Client: The target is a HeH/LEM domain-containing protein from an unclassified Pseudomonas.

Target sequence: MPEVTNNGRVTPIGLPNGTVIGPGETVSCPEWASFQDRKPLAFYVDQGILSVGEDETAPEELDKQDLLEQLKALGINANGNSKVATLQAKLVEAQATAKEREEVIAQLNEKGVAFEPTESTDELKAKLPAAE

Starting minibinder: PSLMDKINMVNNAKTIEKFLSAMGFVLEEVARMLGGRPSYSYDRMLRIHVKFQTLRDDEGDRLMPIYAREFIRNLIRVFNQ

Structure prediction before any mutation:
Amino acid sequence: MPEVTNNGRVTPIGLPNGTVIGPGETVSCPEWASFQDRKPLAFYVDQGILSVGEDETAPEELDKQDLLEQLKALGINANGNSKVATLQAKLVEAQATAKEREEVIAQLNEKGVAFEPTESTDELKAKLPAAE
Amino acid sequence: PSLMDKINMVNNAKTIEKFLSAMGFVLEEVARMLGGRPSYSYDRMLRIHVKFQTLRDDEGDRLMPIYAREFIRNLIRVFNQ
């Protein structure tokens, strides 16, 4: 849901739905898309007097906890203060790395090559023979 | 001359954007002049500014002279209090 912030110091701003945003205040505005093109609102956004952002309340927090748990399952302790997009990018990268590691381990097992659980994916790859 | 400059700024605004800018500038200057003192006429100026923003663009263009007149009436009253 869009969040609209009044960056002004003294002057309240009125929205067409009857909401009044006081100086320095932020409101949730579900109808923003329906009236964002009105000249006063478009002008204030262009001037930086209004700022429009995304609602980062409960649904995003649930997504973060799920992402943090998935990262932890992969052995990654991510910062809970990170943005959802950052956590999602880390998860995608971690999943790709884990898949690559599993593939290398499967090849090592097929060839009967011993390895340590503490070895990196690159170290495991170095154990793969080019002929075998 | 300061009051008249503010009146002229509001009256010379020909577009919604210019009118909003003129009213916003005047509201900030009057707020500074009042220094936090309460003023009924200033509060009316704030309401006029807010209400104008709720109008459709065609209504804003059509009703601008009426809103300007009421804004200026209260501006003059602030200077007289």

How does the binder sit?

Consultant: Its helix 2 sets Ile16, Glu17 and Leu20 against the target helix bearing Lys39, Pro40, Phe43 and Tyr44. Its helix 3 follows target residues Thr11 to Pro16, and binder Asp57 meets target Arg38 and Lys39. All structures and binding outcomes here are computed predictions, not measurements.

Client: What does Q53E+L55I do?

Consultant: The design ranks far worse, with no reliable placement. Binder Gln53 originally touches target Ile13, Pro40 and Tyr44 and hydrogen-bonds to the Gly14 backbone, while binder Leu55 only grazes target Arg38. Glutamate lacks the amide's hydrogen-bond donor, a possible cause, though the replacements aren't separated.

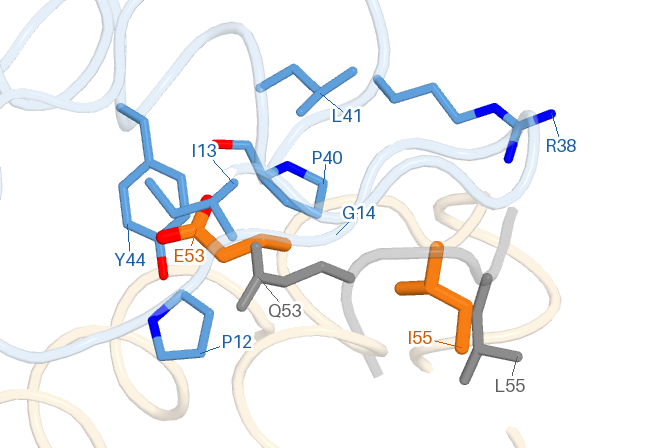
Q53E+L55I overlaid on the earlier pose near target Gly14 and Arg38, with old side chains gray, new ones orange and target residues blue. In every panel, a dashed line is a polar contact in that particular model; the text follows the consensus of the predictions, so the two can differ.

Client: And E17K+L46I?

Consultant: It comes out behind, its pose uncertain. Binder Glu17 lies against target Lys39 and Phe43, and binder Leu46 against target Pro12. Repulsion between lysines or altered branching beside the proline could be responsible.

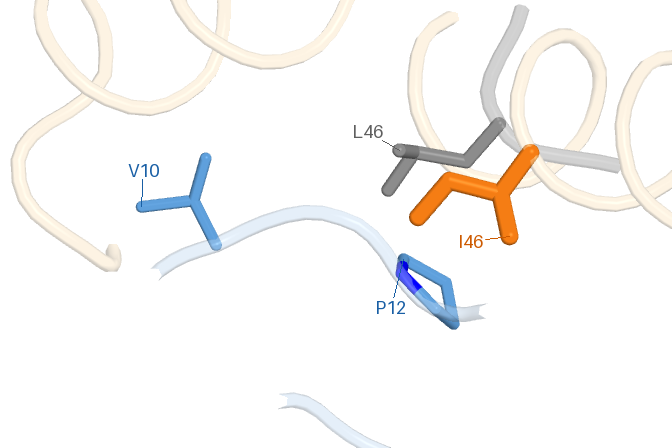
L46I beside target Val10 and Pro12.

Client: What about T54Y?

Consultant: Predicted affinity decreases sharply. Binder Thr54 touches target Pro16, and its backbone hydrogen-bonds to target Arg38. The variant has no dependable pose, perhaps because the ring is too bulky here.

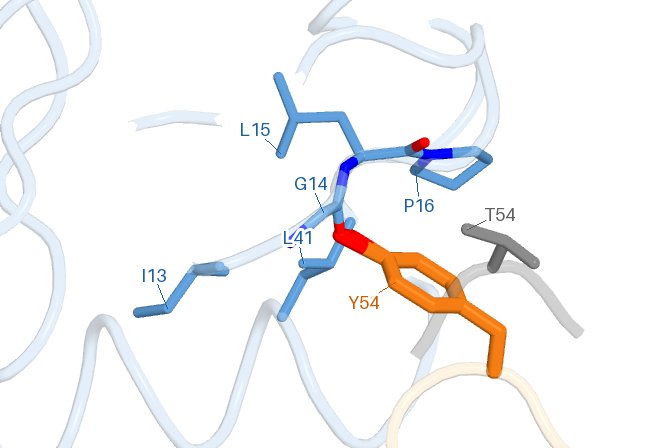
T54Y near target Gly14, Leu15 and Pro16.

Client: How does E17F fare?

Consultant: Far worse in the ranking, with no settled pose. A ring might suit target Phe43, but it removes the negative charge beside target Lys39, as the earlier lysine does.

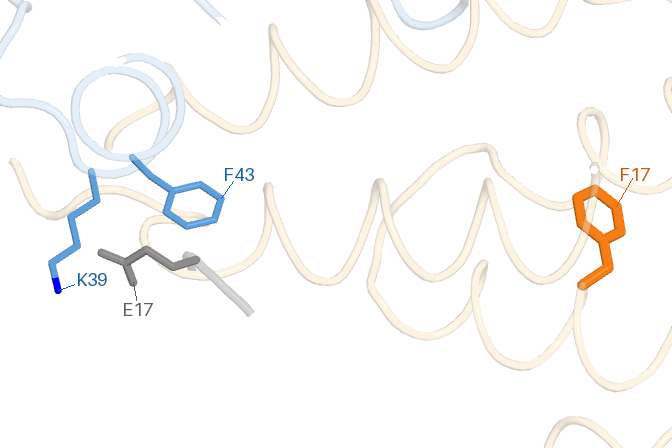
E17F overlaid near target Lys39 and Phe43.

Client: And L27N+D57L?

Consultant: Binding is much less likely, by the model, and the placement is unclear. Binder Leu27 only brushes target Thr11, but binder Asp57 hydrogen-bonds to the target's Lys39 backbone. Leucine's side chain offers neither that bond nor a complementary charge, though either replacement could contribute.

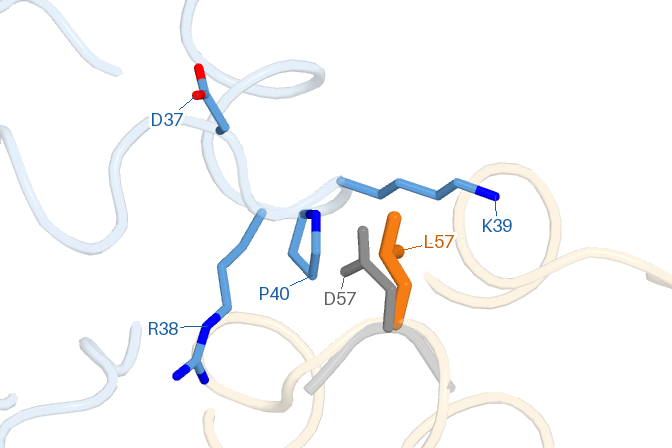
D57L overlaid near target Arg38 and Lys39.

Client: What happens with I16Q?

Consultant: It ranks worse and cannot be placed reliably. Binder Ile16 rests on target Lys39 and Pro40, whose hydrocarbon surfaces probably suit isoleucine better than a polar amide.

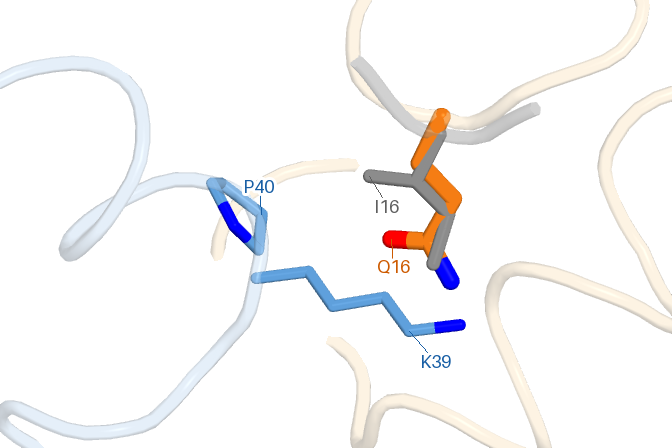
I16Q beside target Lys39 and Pro40.

Client: And L27Q+V50E?

Consultant: This design falls far behind, without a convincing pose. Binder Val50 covers target Pro12, so glutamate may bury a charge against a nonpolar ring. The share due to binder Gln27 is unknown.

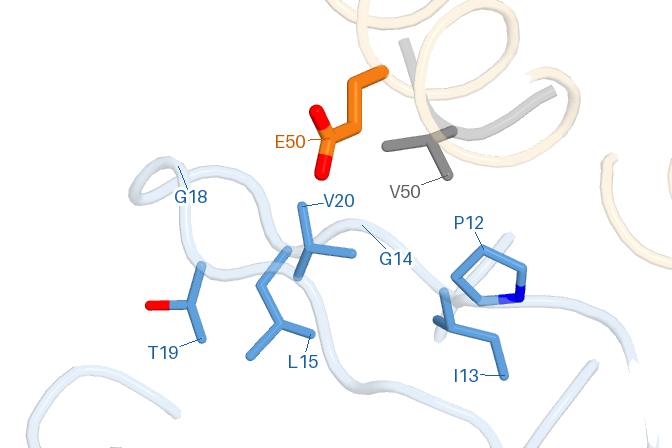
V50E overlaid near target Pro12, Ile13 and Gly14.

Client: What does G24R do?

Consultant: Predicted affinity increases, making this the running best. Binder Gly24 has no steady contact, whereas arginine reaches from helix 2 to target Ile49. Its long hydrocarbon stem probably adds packing, and replacing glycine may also steady the helix.

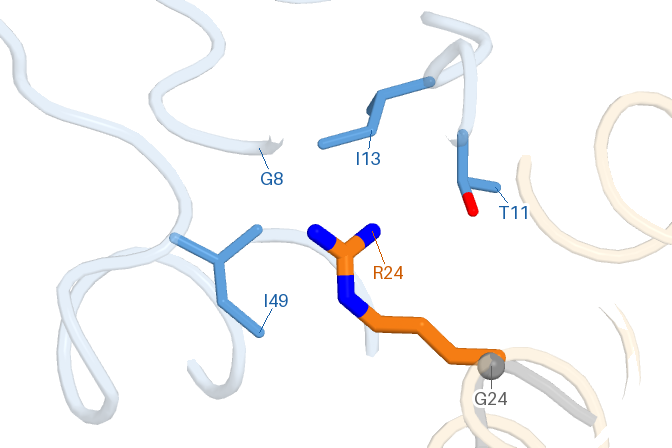
G24R near target Thr11, Ile13 and Ile49.

Client: With Arg24 carried forward, what about N74A?

Consultant: The ranking is essentially unchanged, so it isn't kept. Neither side chain at this helix 4 position holds a target contact. Elsewhere, binder Gln53 switches its hydrogen bond from target Gly14 to Tyr44 and leaves Pro40.

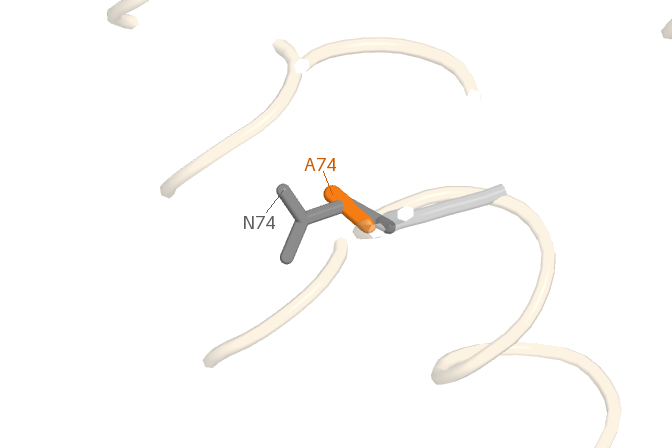
N74A, with no target residue close enough to draw.

Client: And R37K+Y42F?

Consultant: It ranks far worse. Binder loop position 37 makes no steady contact either way, and both rings at 42 merely skim target Val10. Binder Ser21 even gains contact with target Phe43, so the contacts don't explain the drop.

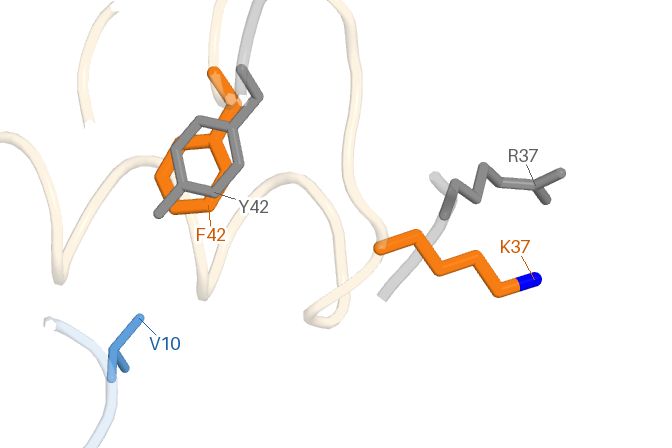
R37K+Y42F, shown with target Val10.

Client: How about R24Y+G36I?

Consultant: The prediction puts it far behind, with no trustworthy pose. A rigid ring may not reproduce binder Arg24's contact with target Ile49. Binder Gly36 has no steady target contact, but isoleucine could strain its loop.

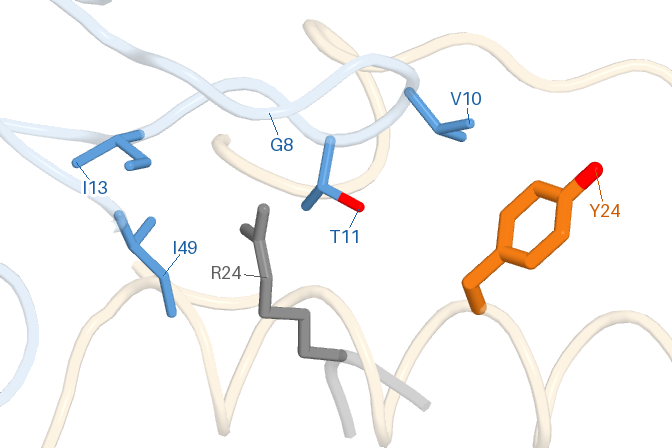
R24Y overlaid near target Thr11 and Ile49.

Client: And E28L?

Consultant: Predicted affinity decreases greatly, and the pose becomes uncertain. Binder Glu28 leans on target Val10, which might seem to invite leucine. Perhaps the position also needs a polar tip facing water, but the contact alone doesn't say.

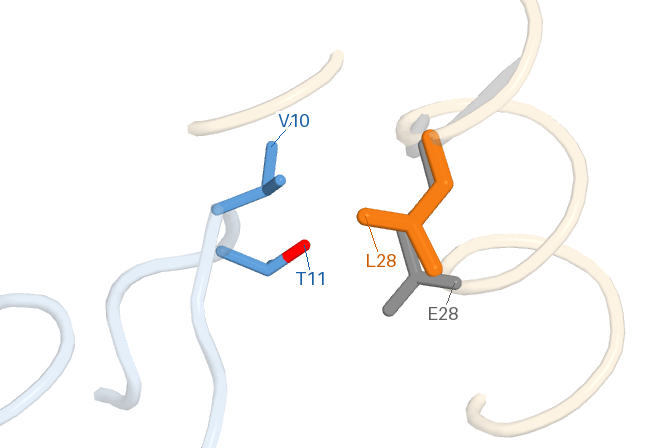
E28L overlaid near target Val10 and Thr11.

Client: What about Q53F?

Consultant: It is far less likely to bind, by the model, and finds no clear placement. Phenylalanine cannot supply binder Gln53's hydrogen bond to the target's Gly14 backbone, and may crowd target Tyr44. Like the glutamate design, this suggests a need for a donor.

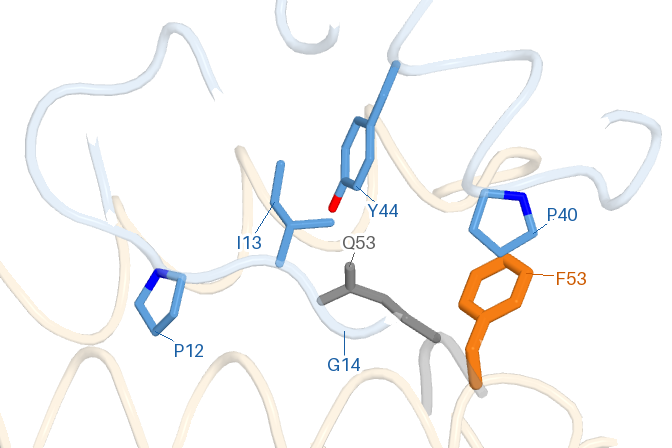
Q53F overlaid near target Gly14, Pro40 and Tyr44.

Client: And S21N?

Consultant: It comes out behind. Binder Ser21 hardly reaches target Phe43, while asparagine rests against it, and binder His49 gains packing with target Tyr44. However, binder Gln53 loses its bond to target Gly14, which may outweigh those gains.

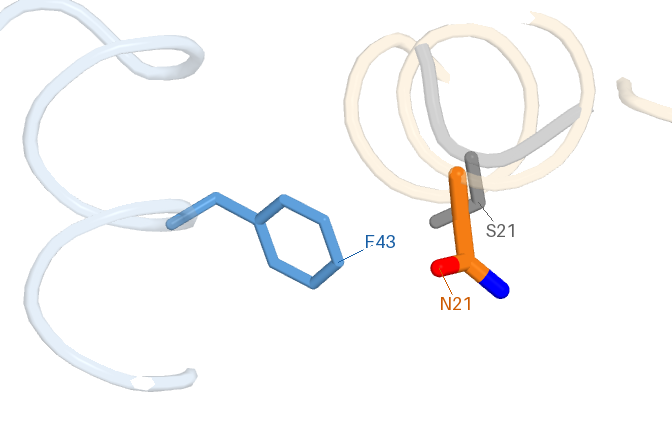
S21N beside target Phe43.

Client: What does I16A+L20V do?

Consultant: The design ranks much worse, its position unresolved. Binder Ile16 and Leu20 together cover target Lys39, Pro40 and Tyr44. Shortening both probably leaves that patch poorly filled, though their separate effects are unknown.

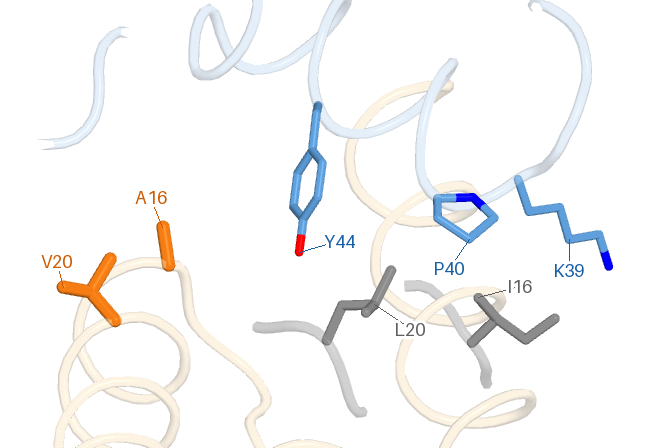
I16A+L20V overlaid near target Lys39, Pro40 and Tyr44.

Client: And L27D+G60A?

Consultant: It comes out far ahead, and both replacements join Arg24 in the running best. Binder Leu27 only grazes target Val10 and Thr11, whereas aspartate hydrogen-bonds to Thr11. Binder position 60 has no steady contact before or after, but alanine may stabilize helix 4, so neither earns sole credit.

Elsewhere, binder Leu20 gains target Phe43, binder Ala31 meets target Val10, and binder Gln53 bonds to the target's Pro12 backbone. In exchange, binder Glu17 leaves target Lys39, binder Gln53 leaves target Pro40, and binder His49 loses its bond to target Tyr44.

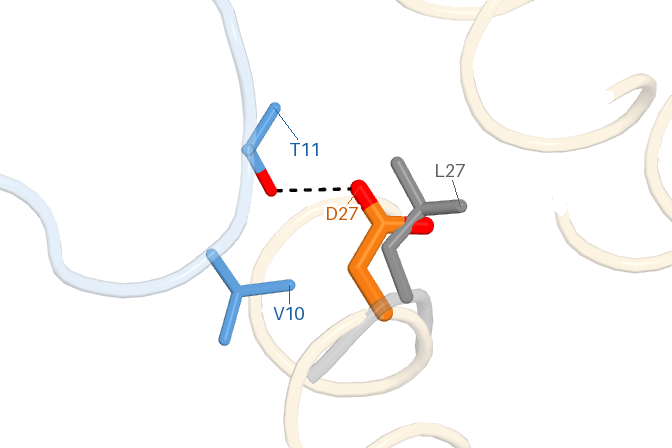
L27D beside target Val10 and Thr11.

Client: On that design, what about Y42F alone?

Consultant: Predicted affinity decreases. Either ring makes only glancing contact with target Val10, so the interface offers no explanation. The hydroxyl may matter within the binder, which would also fit the earlier paired design.

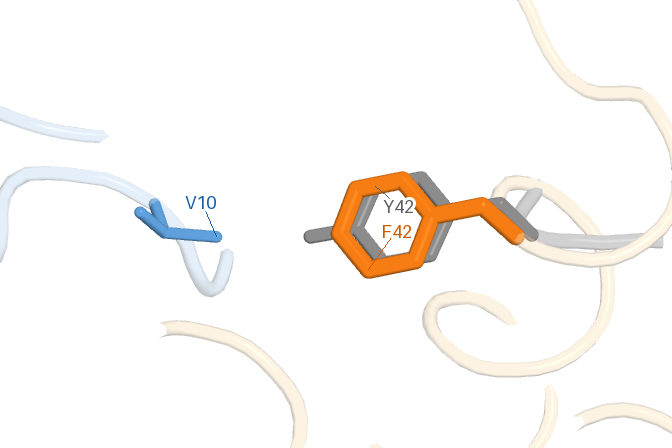
Y42F near target Val10.

Client: And D27Q+H49N?

Consultant: It ranks far worse. Binder Gln27 still hydrogen-bonds to target Thr11, but binder Asn49 only brushes target Thr11 and Tyr44, where histidine sits against Thr11. Also gone are binder Ala31's contact with target Val10, binder Gln53's bond to target Pro12, and binder Thr54's contact with target Gly14. Less bulk at 49, or a longer, neutral side chain at 27, may loosen the fit.

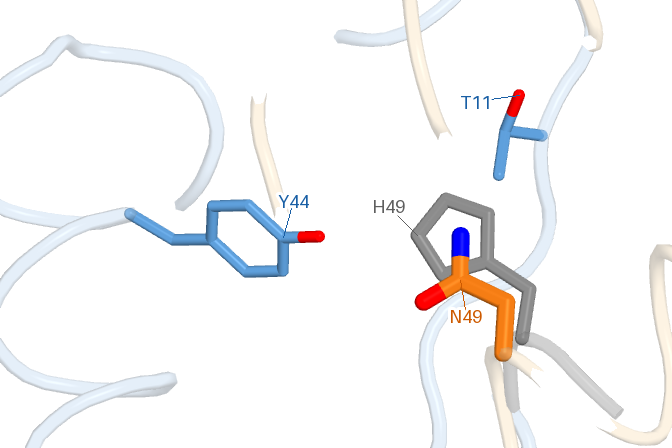
H49N beside target Thr11 and Tyr44.

Client: Which design is best overall?

Consultant: G24R+L27D+G60A, which ranks far better than the start and has a confidently predicted interface.

Its sequence: PSLMDKINMVNNAKTIEKFLSAMRFVDEEVARMLGGRPSYSYDRMLRIHVKFQTLRDDEADRLMPIYAREFIRNLIRVFNQ

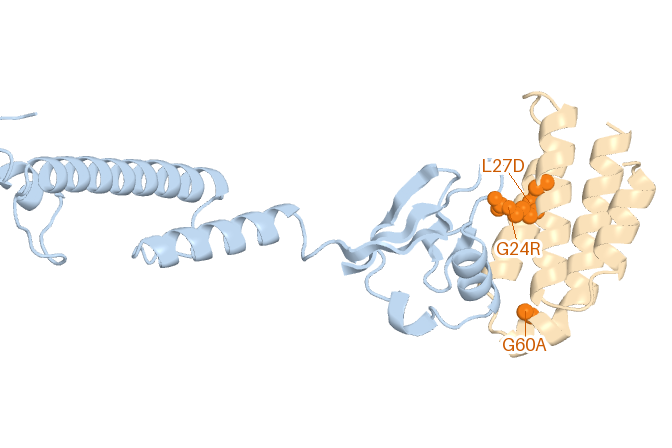
The final complex, with the target pale blue, the binder pale orange and the G24R+L27D+G60A side chains as orange spheres.

Client: So what does this target want from a binder?

Consultant: The predictions favor substantial aliphatic side chains at binder positions 16 and 20, around target Pro40, and nonpolar ones at 46 and 50, over target Pro12. They favor binder Gln53 and Asp57 for hydrogen bonds to the target backbone, with compact Thr54 between them. Binder Arg24 reaches target Ile49, and binder Asp27 and His49 meet target Thr11, with Asp27's gain seen only alongside Ala60.

They also favor keeping the binder's Glu17, Ser21, Glu28 and Tyr42. They argue against aromatic rings at 17, 53 and 54, a polar side chain at 16, and shrinking 16 and 20 together.